Researcher: The target is the PTS HPr component phosphorylation site from Gemmiger.

Target sequence: MVAHLLTASRAPGSTLDTGAEDAADCVRLFWRSFIMVKQVKVSNFTEVKGIVSAAAKCYNDVGVHDMKGSIADAKSILGMMSLDYSHPVKIVCEDERDLNSVVNAIKQ

Starting nanobody: QVQLQESGGGLVQAGGSLRLSCAASERLSSLVSMGWFRQGPGKEREFAAAISLVVDITYYADSVKGRFTISRDNDKNTVYLQMNSLKPDDTAVYYCAANPLRRFGPGRLERNYDYWGQGTQVTVSS

Computed backbone of the complex, before any changes:
Amino acid sequence: MVAHLLTASRAPGSTLDTGAEDAADCVRLFWRSFIMVKQVKVSNFTEVKGIVSAAAKCYNDVGVHDMKGSIADAKSILGMMSLDYSHPVKIVCEDERDLNSVVNAIKQ
Amino acid sequence: QVQLQESGGGLVQAGGSLRLSCAASERLSSLVSMGWFRQGPGKEREFAAAISLVVDITYYADSVKGRFTISRDNDKNTVYLQMNSLKPDDTAVYYCAANPLRRFGPGRLERNYDYWGQGTQVTVSS
């Protein structure tokens, strides 16, 4: 995996995204202002609540973008309920650990 | 901290075209959206166009739909506004704006943008 390579900075435009790294990227320094993005399918209200609960524990802001370009604060249930879930959404954070904790809340 | 520099403004006859550029001091992959706002003589600043850099969706004010196209070049950290079929009413100072992550809500609202360029003048003569 270059994909497997935990890139310390794999910013490829990328693609990374298919699944992003778990470990190496958890240490992004604050002066490296890279936005981390993961795409997820949100299928039901329980998963929306899971995202909100996980995001509320994060130090950093977490955004969720739908395919129509609406952006919600993942820490706000009301904001999250305004998104279009008929397509996968993109979860966005400047910190990979916080991003992963939110994404993993859906997978469990 | 993101710095934005607009260029490409100038004087053009009605019906003509211009392309504005907005170069960002950071990679576009570190931004969630960029947009163009304009302020005509004696008017409030208004939305013209924006692009979500996360989902690649573009937005246009009704007054420019079909005539203006916003696009990006990741290698140059630049967003462009192609302005065709220009009208005298398009005369304005055009401002580029960017939002890294801190704002939520519709990309056409100027309060949702944290970083702004100094503006570039576009003048459309009859």
């Amino acid at each position: 995996m270059v994909a497997h390579l935990l890139t310390a900075s794999r910013a490829p435009g990328s693609t990374l995204d298919t699944g992003a790294e778990d470990a190496a990227d958890c240490v992004r320094l604050f002066w490296r202002s890279f936005i981390m993005v993961k795409q997820v399918k949100v299928s039901n209200f329980t998963e929306v609540k899971g995202i909100v609960s996980a995001a509320a524990k994060c130090y950093n802001d977490v955004g969720v973008h739908d395919m129509k370009g609406s952006i919600a604060d993942a820490k706000s249930i009301l904001g999250m309920m305004s998104l279009d879930y008929s397509h996968p959404v993109k979860i966005v954070c400047e910190d990979e650990r916080d991003l992963n904790s939110v994404v993993n809340a859906i997978k469990q | 901290q993101v710095q934005l520099q607009e260029s490409g403004g100038g004087l053009v006859q009605a019906g003509g075209s211009l392309r504005l550029s907005c170069a960002a001091s950071e990679r576009l992959s570190s931004l969630v959206s960029m947009g163009w706002f304009r302020q005509g003589p004696g008017k409030e600043r208004e939305f013209a166009a924006a692009i979500s850099l996360v989902v690649d969706i573009t937005y246009y004010a009704d007054s420019v739909k079909g005539r203006f196209t916003i696009s990006r070049d990741n290698d140059k950290n630049t967003v462009y506004l192609q302005m065709n079929s220009l009208k005298p009413d398009d005369t304005a100072v055009y401002y580029c704006a960017a939002n890294p992550l801190r704002r939520f809500g519709p990309g056409r609202l100027e309060r949702n943008y944290d970083y702004w360029g100094q503006g570039t003048q576009v003048t459309v003569s009859s």

Modeller: Every structure here, and every verdict on whether a change strengthens, weakens or preserves binding, is computed rather than measured.

Researcher: Briefly, what does V32I+R111Q in the nanobody do to binding?

Modeller: It impairs predicted binding. Neither the starting design nor this candidate, changed in CDR1 and CDR3, has a reliable pose, so contacts cannot say why. The start remains the running best.

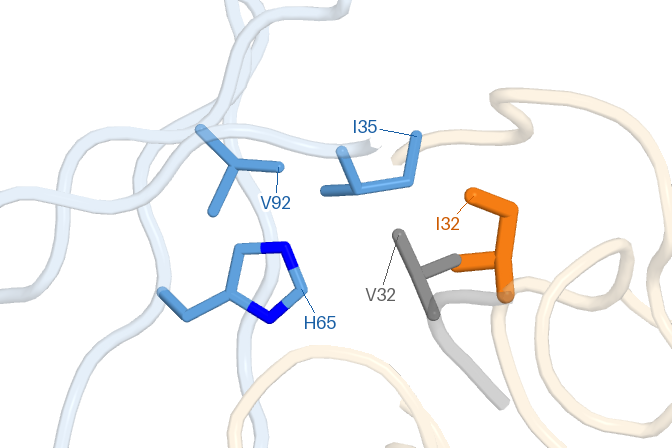
V32I beside target I35, H65 and V92, with the old side chain gray, the new one orange and target residues blue. Here and below, any dashes link polar atoms that lie close in one sampled model; the text counts only contacts that most of the models share.

Researcher: True or false: V55Q+P106N strengthens binding.

Modeller: True, predicted binding improves, and both changes carry forward. A defined pose emerges, with CDR2's Q55 hydrogen-bonding to the backbone of target H65 and D66 and resting against H65, M67 and K90. Valine's side chain cannot make such bonds. N106 in CDR3 has no lasting contact, though removing proline may free the loop, so either change could contribute.

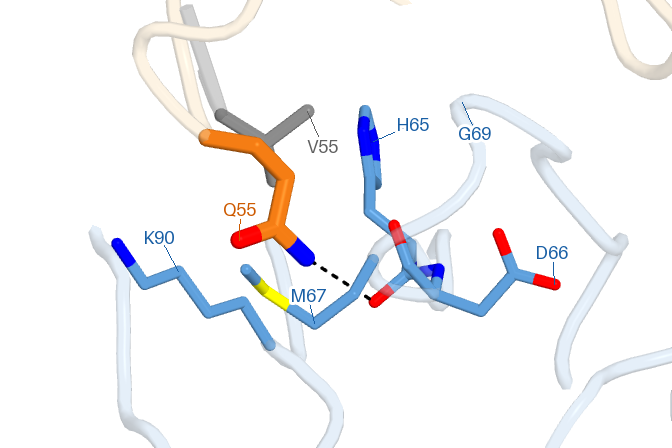
V55Q among target H65, D66, M67 and K90.

Researcher: Does R27L+V54Q favour or disfavour binding?

Modeller: It strongly disfavours predicted binding, leaving no dependable pose. In the running best, CDR1's R27 lies against target F34, while CDR2's V54 nestles among target V37, H65, K90 and V92. A longer, polar glutamine probably suits that largely nonpolar patch poorly, although losing R27 may also matter.

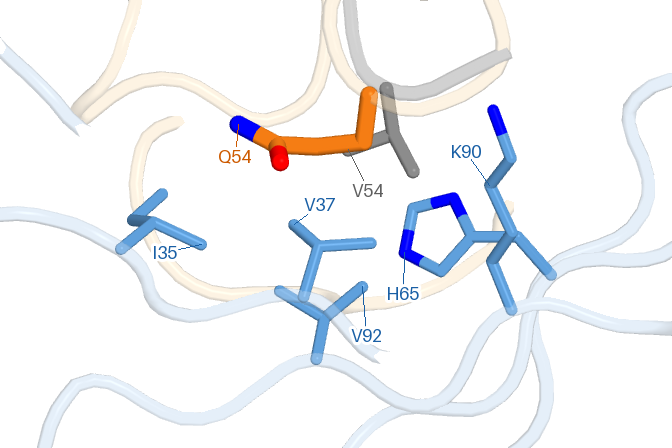
V54Q laid onto the earlier pose, with target V37, H65, K90 and V92.

Researcher: Tell me plainly whether S30L+R103G helps or harms.

Modeller: It harms predicted binding badly, and the pose becomes uncertain. CDR1's S30 only grazes target S33 and I35, as CDR3's R103 does target I71. Such light contacts do not explain the loss; glycine might loosen the loop.

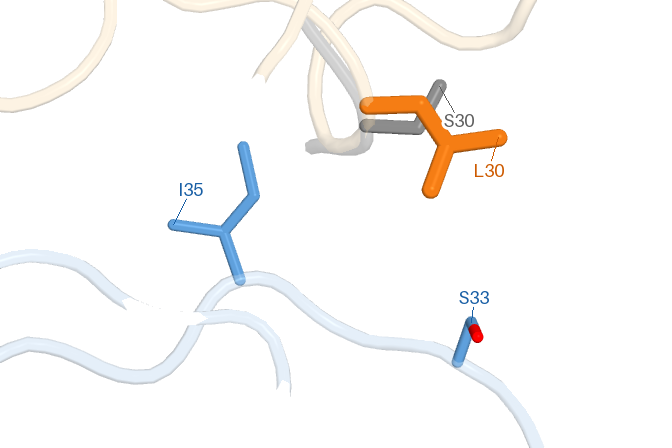
S30L near target S33 and I35.

Researcher: In brief, L101V+G107I and binding?

Modeller: Predicted binding improves greatly, making this CDR3 pair part of the running best. L101 lies against target V92 and C93, whereas the shorter V101 meets target I35 and E94. Where G107 merely brushes target G69, I107 packs against it and pairs with it backbone to backbone. Binder I57 also gains contact with target M67, and binder Y59 and R108 bond to the backbone of target M67 and K68, respectively. The two branched side chains may together steady the loop.

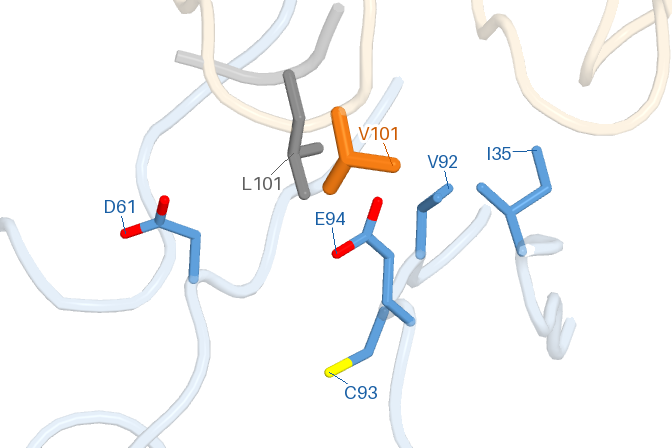
L101V with target I35, V92, C93 and E94.

Researcher: True or false: G105T strengthens binding.

Modeller: False; predicted binding gets much weaker, with no trustworthy pose. G105 in CDR3 forms a backbone-to-backbone hydrogen bond with target I71. That close approach probably needs glycine's small size or its unusual backbone angles.

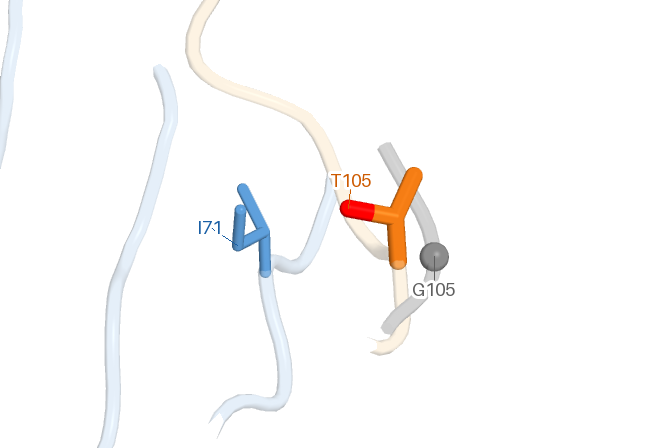
G105T laid onto the earlier pose beside target I71.

Researcher: Comment on whether S29G+F104E favours binding or disfavours it.

Modeller: It disfavours binding in the model. CDR1 position 29 skims target F34 and I35 either way. CDR3's F104 covers target D61, I71, A72 and D73, but glutamate keeps only A72 and D73. Trading a ring for a negative charge beside aspartate is a plausible cost.

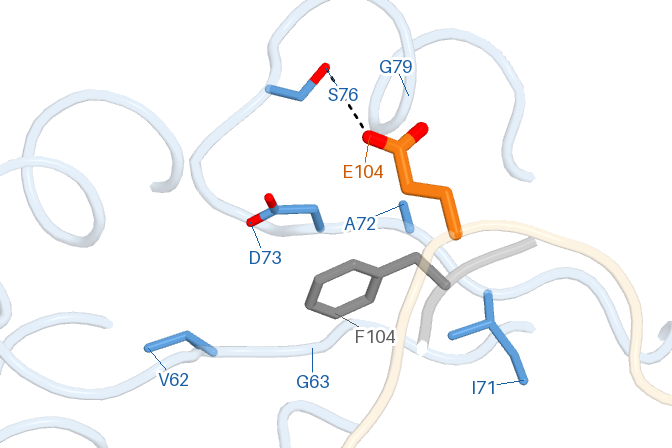
F104E with target I71, A72 and D73.

Researcher: Does V32L+F104R help or harm?

Modeller: It harms predicted binding severely. CDR1's L32 keeps target H65 and adds I35, but R104 only brushes target I71, A72 and D73, where phenylalanine sits firmly. Although binder R103 gains contacts with target D61 and D73, binder V54 loses packing against target K90 and V92, and binder Q55 loses its bond to target H65. An opposite charge seems not to replace the ring.

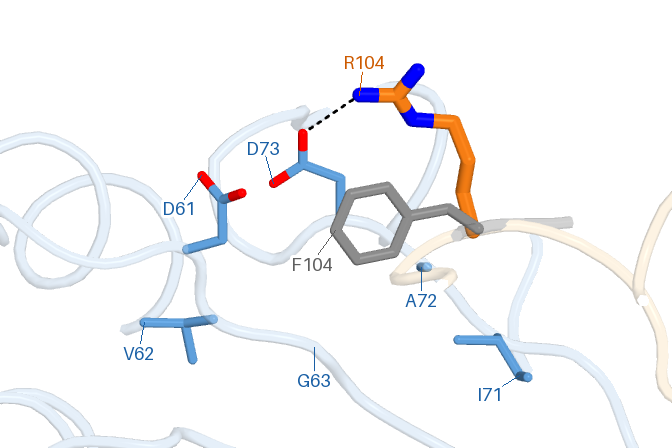
F104R with target D61, I71, A72 and D73.

Researcher: Briefly, how does R103N+G105N affect binding?

Modeller: It greatly impairs predicted binding, and no clear pose survives. Both original residues meet target I71, R103 lightly and G105 through its backbone. Losing glycine could suffice, given G105T, but this candidate does not separate the changes.

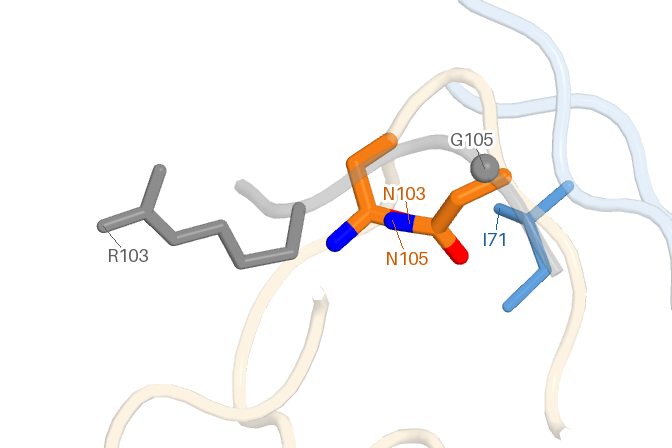
R103N+G105N laid onto the earlier pose beside target I71.

Researcher: True or false: V32L+N112V strengthens binding.

Modeller: False; predicted binding is essentially unchanged, so the running best stands. Binder position 32 swaps target H65 for I35, and CDR3 position 112 still just grazes target I71. Binder R102 gains contacts with target D61 and V62 while binder V101 loses target E94, perhaps an even trade.

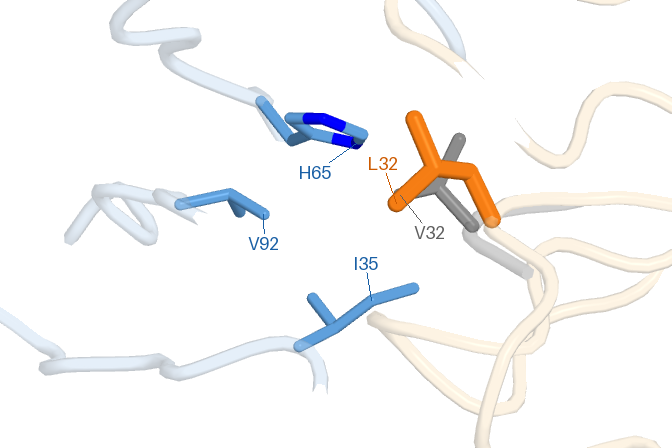
V32L beside target I35, H65 and V92.

Researcher: Does Y59R favour or disfavour binding?

Modeller: It does neither in the prediction, and is not kept. CDR2's Y59 hydrogen-bonds to the backbone of target M67 and G69; arginine bonds to that of M67 and K68. The pose shifts, adding packing by binder Q55 and I57 but costing binder R108 its bond to target K68. Either side chain apparently serves as a donor here.

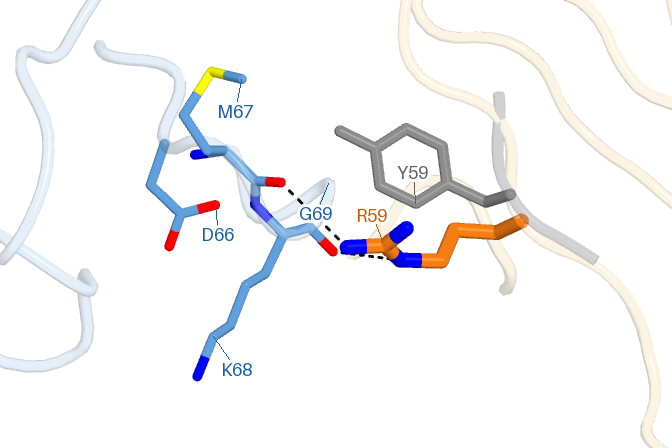
Y59R alongside target M67, K68 and G69.

Researcher: Plainly, does R27K+Q55I help or harm?

Modeller: It harms predicted binding greatly. Binder position 27 has no persistent contact with either residue. I55 rests against target V37 and H65 but cannot reproduce glutamine's bonds to the backbone of H65 and D66. The pose moves, and binder V54 leaves target V37 and H65. The missing bonds are the likelier cause.

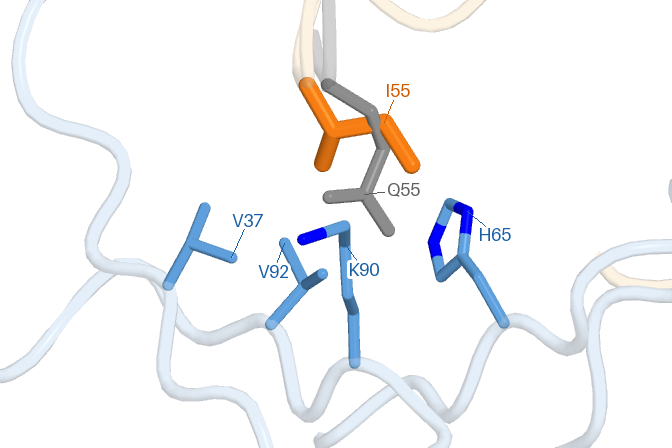
Q55I with target V37, H65, K90 and V92, the old binder laid onto the new pose.

Researcher: In short, S52D+R108K and binding?

Modeller: Predicted binding is heavily impaired, and the binder cannot be placed reliably. CDR2's S52 lightly touches target H65, and CDR3's R108 bonds to the backbone of target K68. Aspartate may bring charge into a tight space, or lysine may miss arginine's bond.

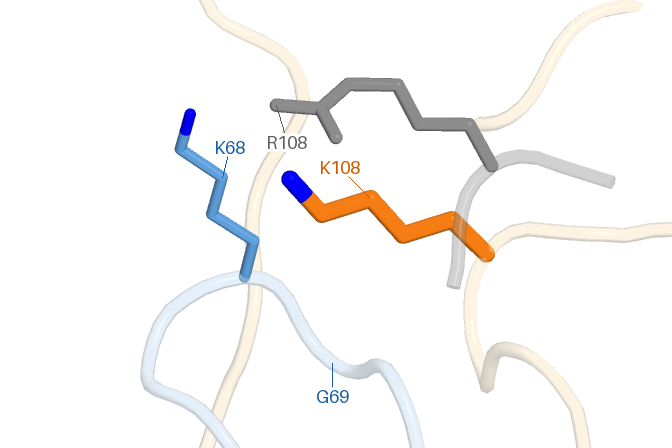
R108K near target K68 and G69.

Researcher: True or false: S52H strengthens binding.

Modeller: False; modelled binding gets far weaker. Histidine packs against and hydrogen-bonds to target H65, which serine hardly reaches, but binder V54 loses target H65 and V92. The larger residue seems to win its contact by displacing a more valuable neighbour.

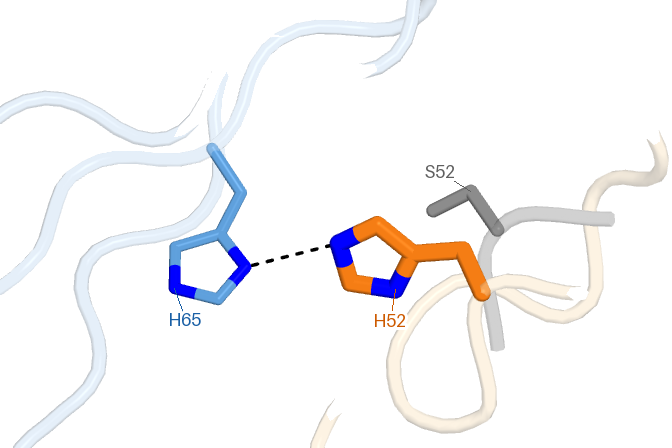
S52H beside target H65.

Researcher: Comment on whether P100E favours or disfavours binding.

Modeller: It favours predicted binding and joins the running best. Neither residue at this CDR3 position touches the target steadily, but the neighbouring V101 gains packing against target D61. The benefit looks indirect, perhaps from releasing proline's constraint on the backbone.

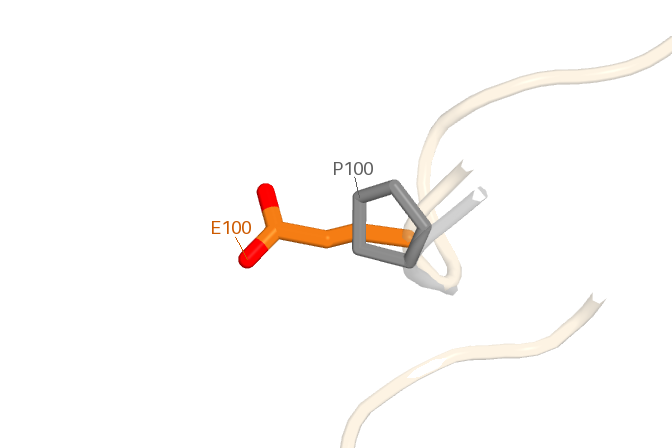
P100E, with no target residue close enough to be drawn.

Researcher: Tell me whether S30T+F104H helps or harms.

Modeller: It harms predicted binding. Binder position 30 remains at the fringe near target I35, and H104 meets target I71, A72 and D73 just as F104 does. The contacts offer little explanation, though a smaller, more polar ring may cover that surface less well.

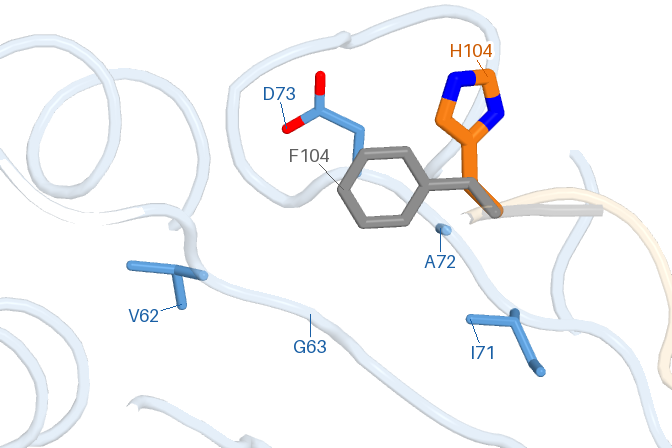
F104H with target I71, A72 and D73.

Researcher: Briefly, R103V and binding?

Modeller: It sharply impairs predicted binding, leaving the pose unresolved. R103 scarcely touches target I71, so direct contact does not account for this. Arginine may support the shape of CDR3, which would also fit the candidates carrying glycine or asparagine here.

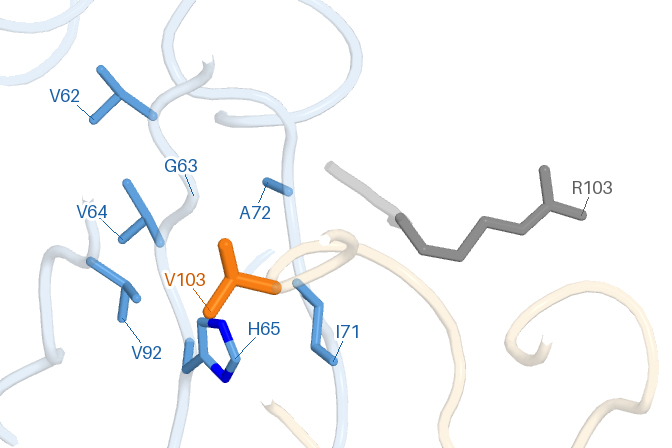
R103V laid onto the earlier pose, with target V62, H65, I71 and A72.

Researcher: True or false: S52N+G105L strengthens binding.

Modeller: False; computed binding is much weaker, with no convincing pose. The changes add bulk where S52 approaches target H65 and G105 bonds to target I71. Crowding at either would agree with the earlier single changes.

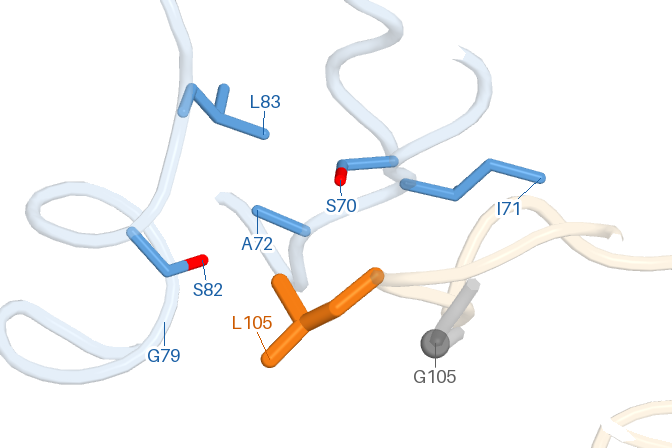
G105L laid onto the earlier pose, with target S70, I71 and A72.

Researcher: Does I107Y favour or disfavour binding?

Modeller: It strongly disfavours predicted binding. Tyrosine retains the packing and backbone bond with target G69, and binder N106 gains a bond to target S70. However, binder V54 and Q55 lose bonds to target K90 and H65, respectively, and binder V101 loses target D61. Accommodating the ring may strain the wider interface.

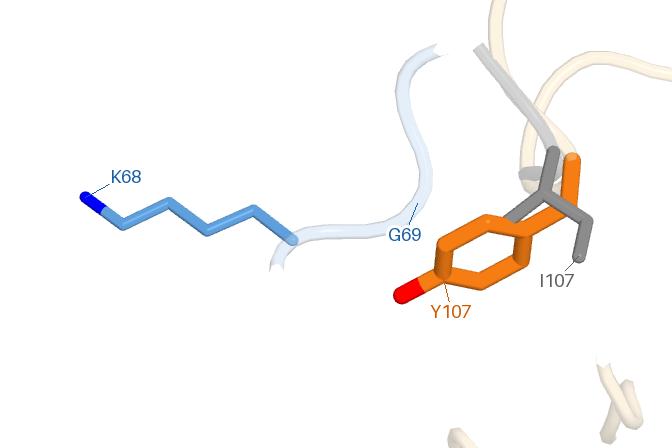
I107Y near target K68 and G69.

Researcher: Which design is best overall?

Modeller: The one carrying V55Q+P100E+L101V+P106N+G107I, predicted to bind far better than the start and with a confidently modelled interface.

Its sequence: QVQLQESGGGLVQAGGSLRLSCAASERLSSLVSMGWFRQGPGKEREFAAAISLVQDITYYADSVKGRFTISRDNDKNTVYLQMNSLKPDDTAVYYCAANEVRRFGNIRLERNYDYWGQGTQVTVSS

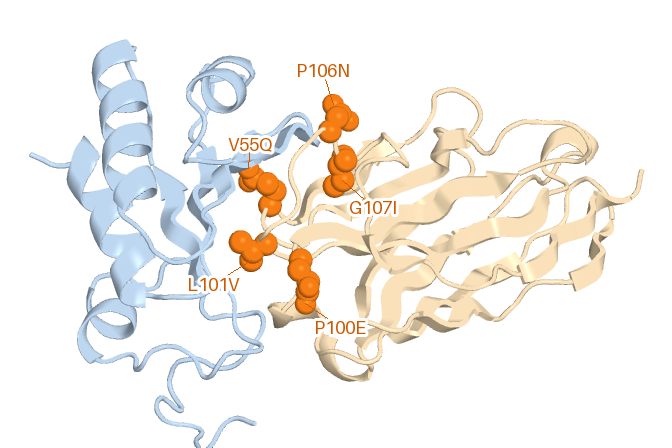
The whole final complex, with the target pale blue, the binder pale orange and side chains that differ from the start as orange spheres.

Researcher: What does this target want from a binder?

Modeller: The predictions favour hydrogen bonds to the target's backbone between H65 and I71, supported by nonpolar packing. In CDR2, that means a compact V54 against target V37, H65, K90 and V92, glutamine at 55 reaching the backbone of target H65 and D66, I57 against target M67, and a long donor, tyrosine or arginine, at 59. In CDR1, S29 bonds to the backbone of target I35, and V32 meets target H65.

In CDR3, they favour V101 against target I35, D61, V92 and E94, a phenyl ring at 104 over target I71 to D73, glycine at 105 pairing with target I71, isoleucine at 107 pairing with target G69, and R108 bonding to target K68. Glutamate is preferred to proline at 100, and R103 is worth keeping, despite little or no direct contact.

They argue against bulk at binder positions 52 and 105, tyrosine at 107 and, less certainly because those changes came in pairs, charge at 104, a polar residue at 54 or a nonpolar one at 55. A new contact is not expected to help binding if it unseats V54 and Q55.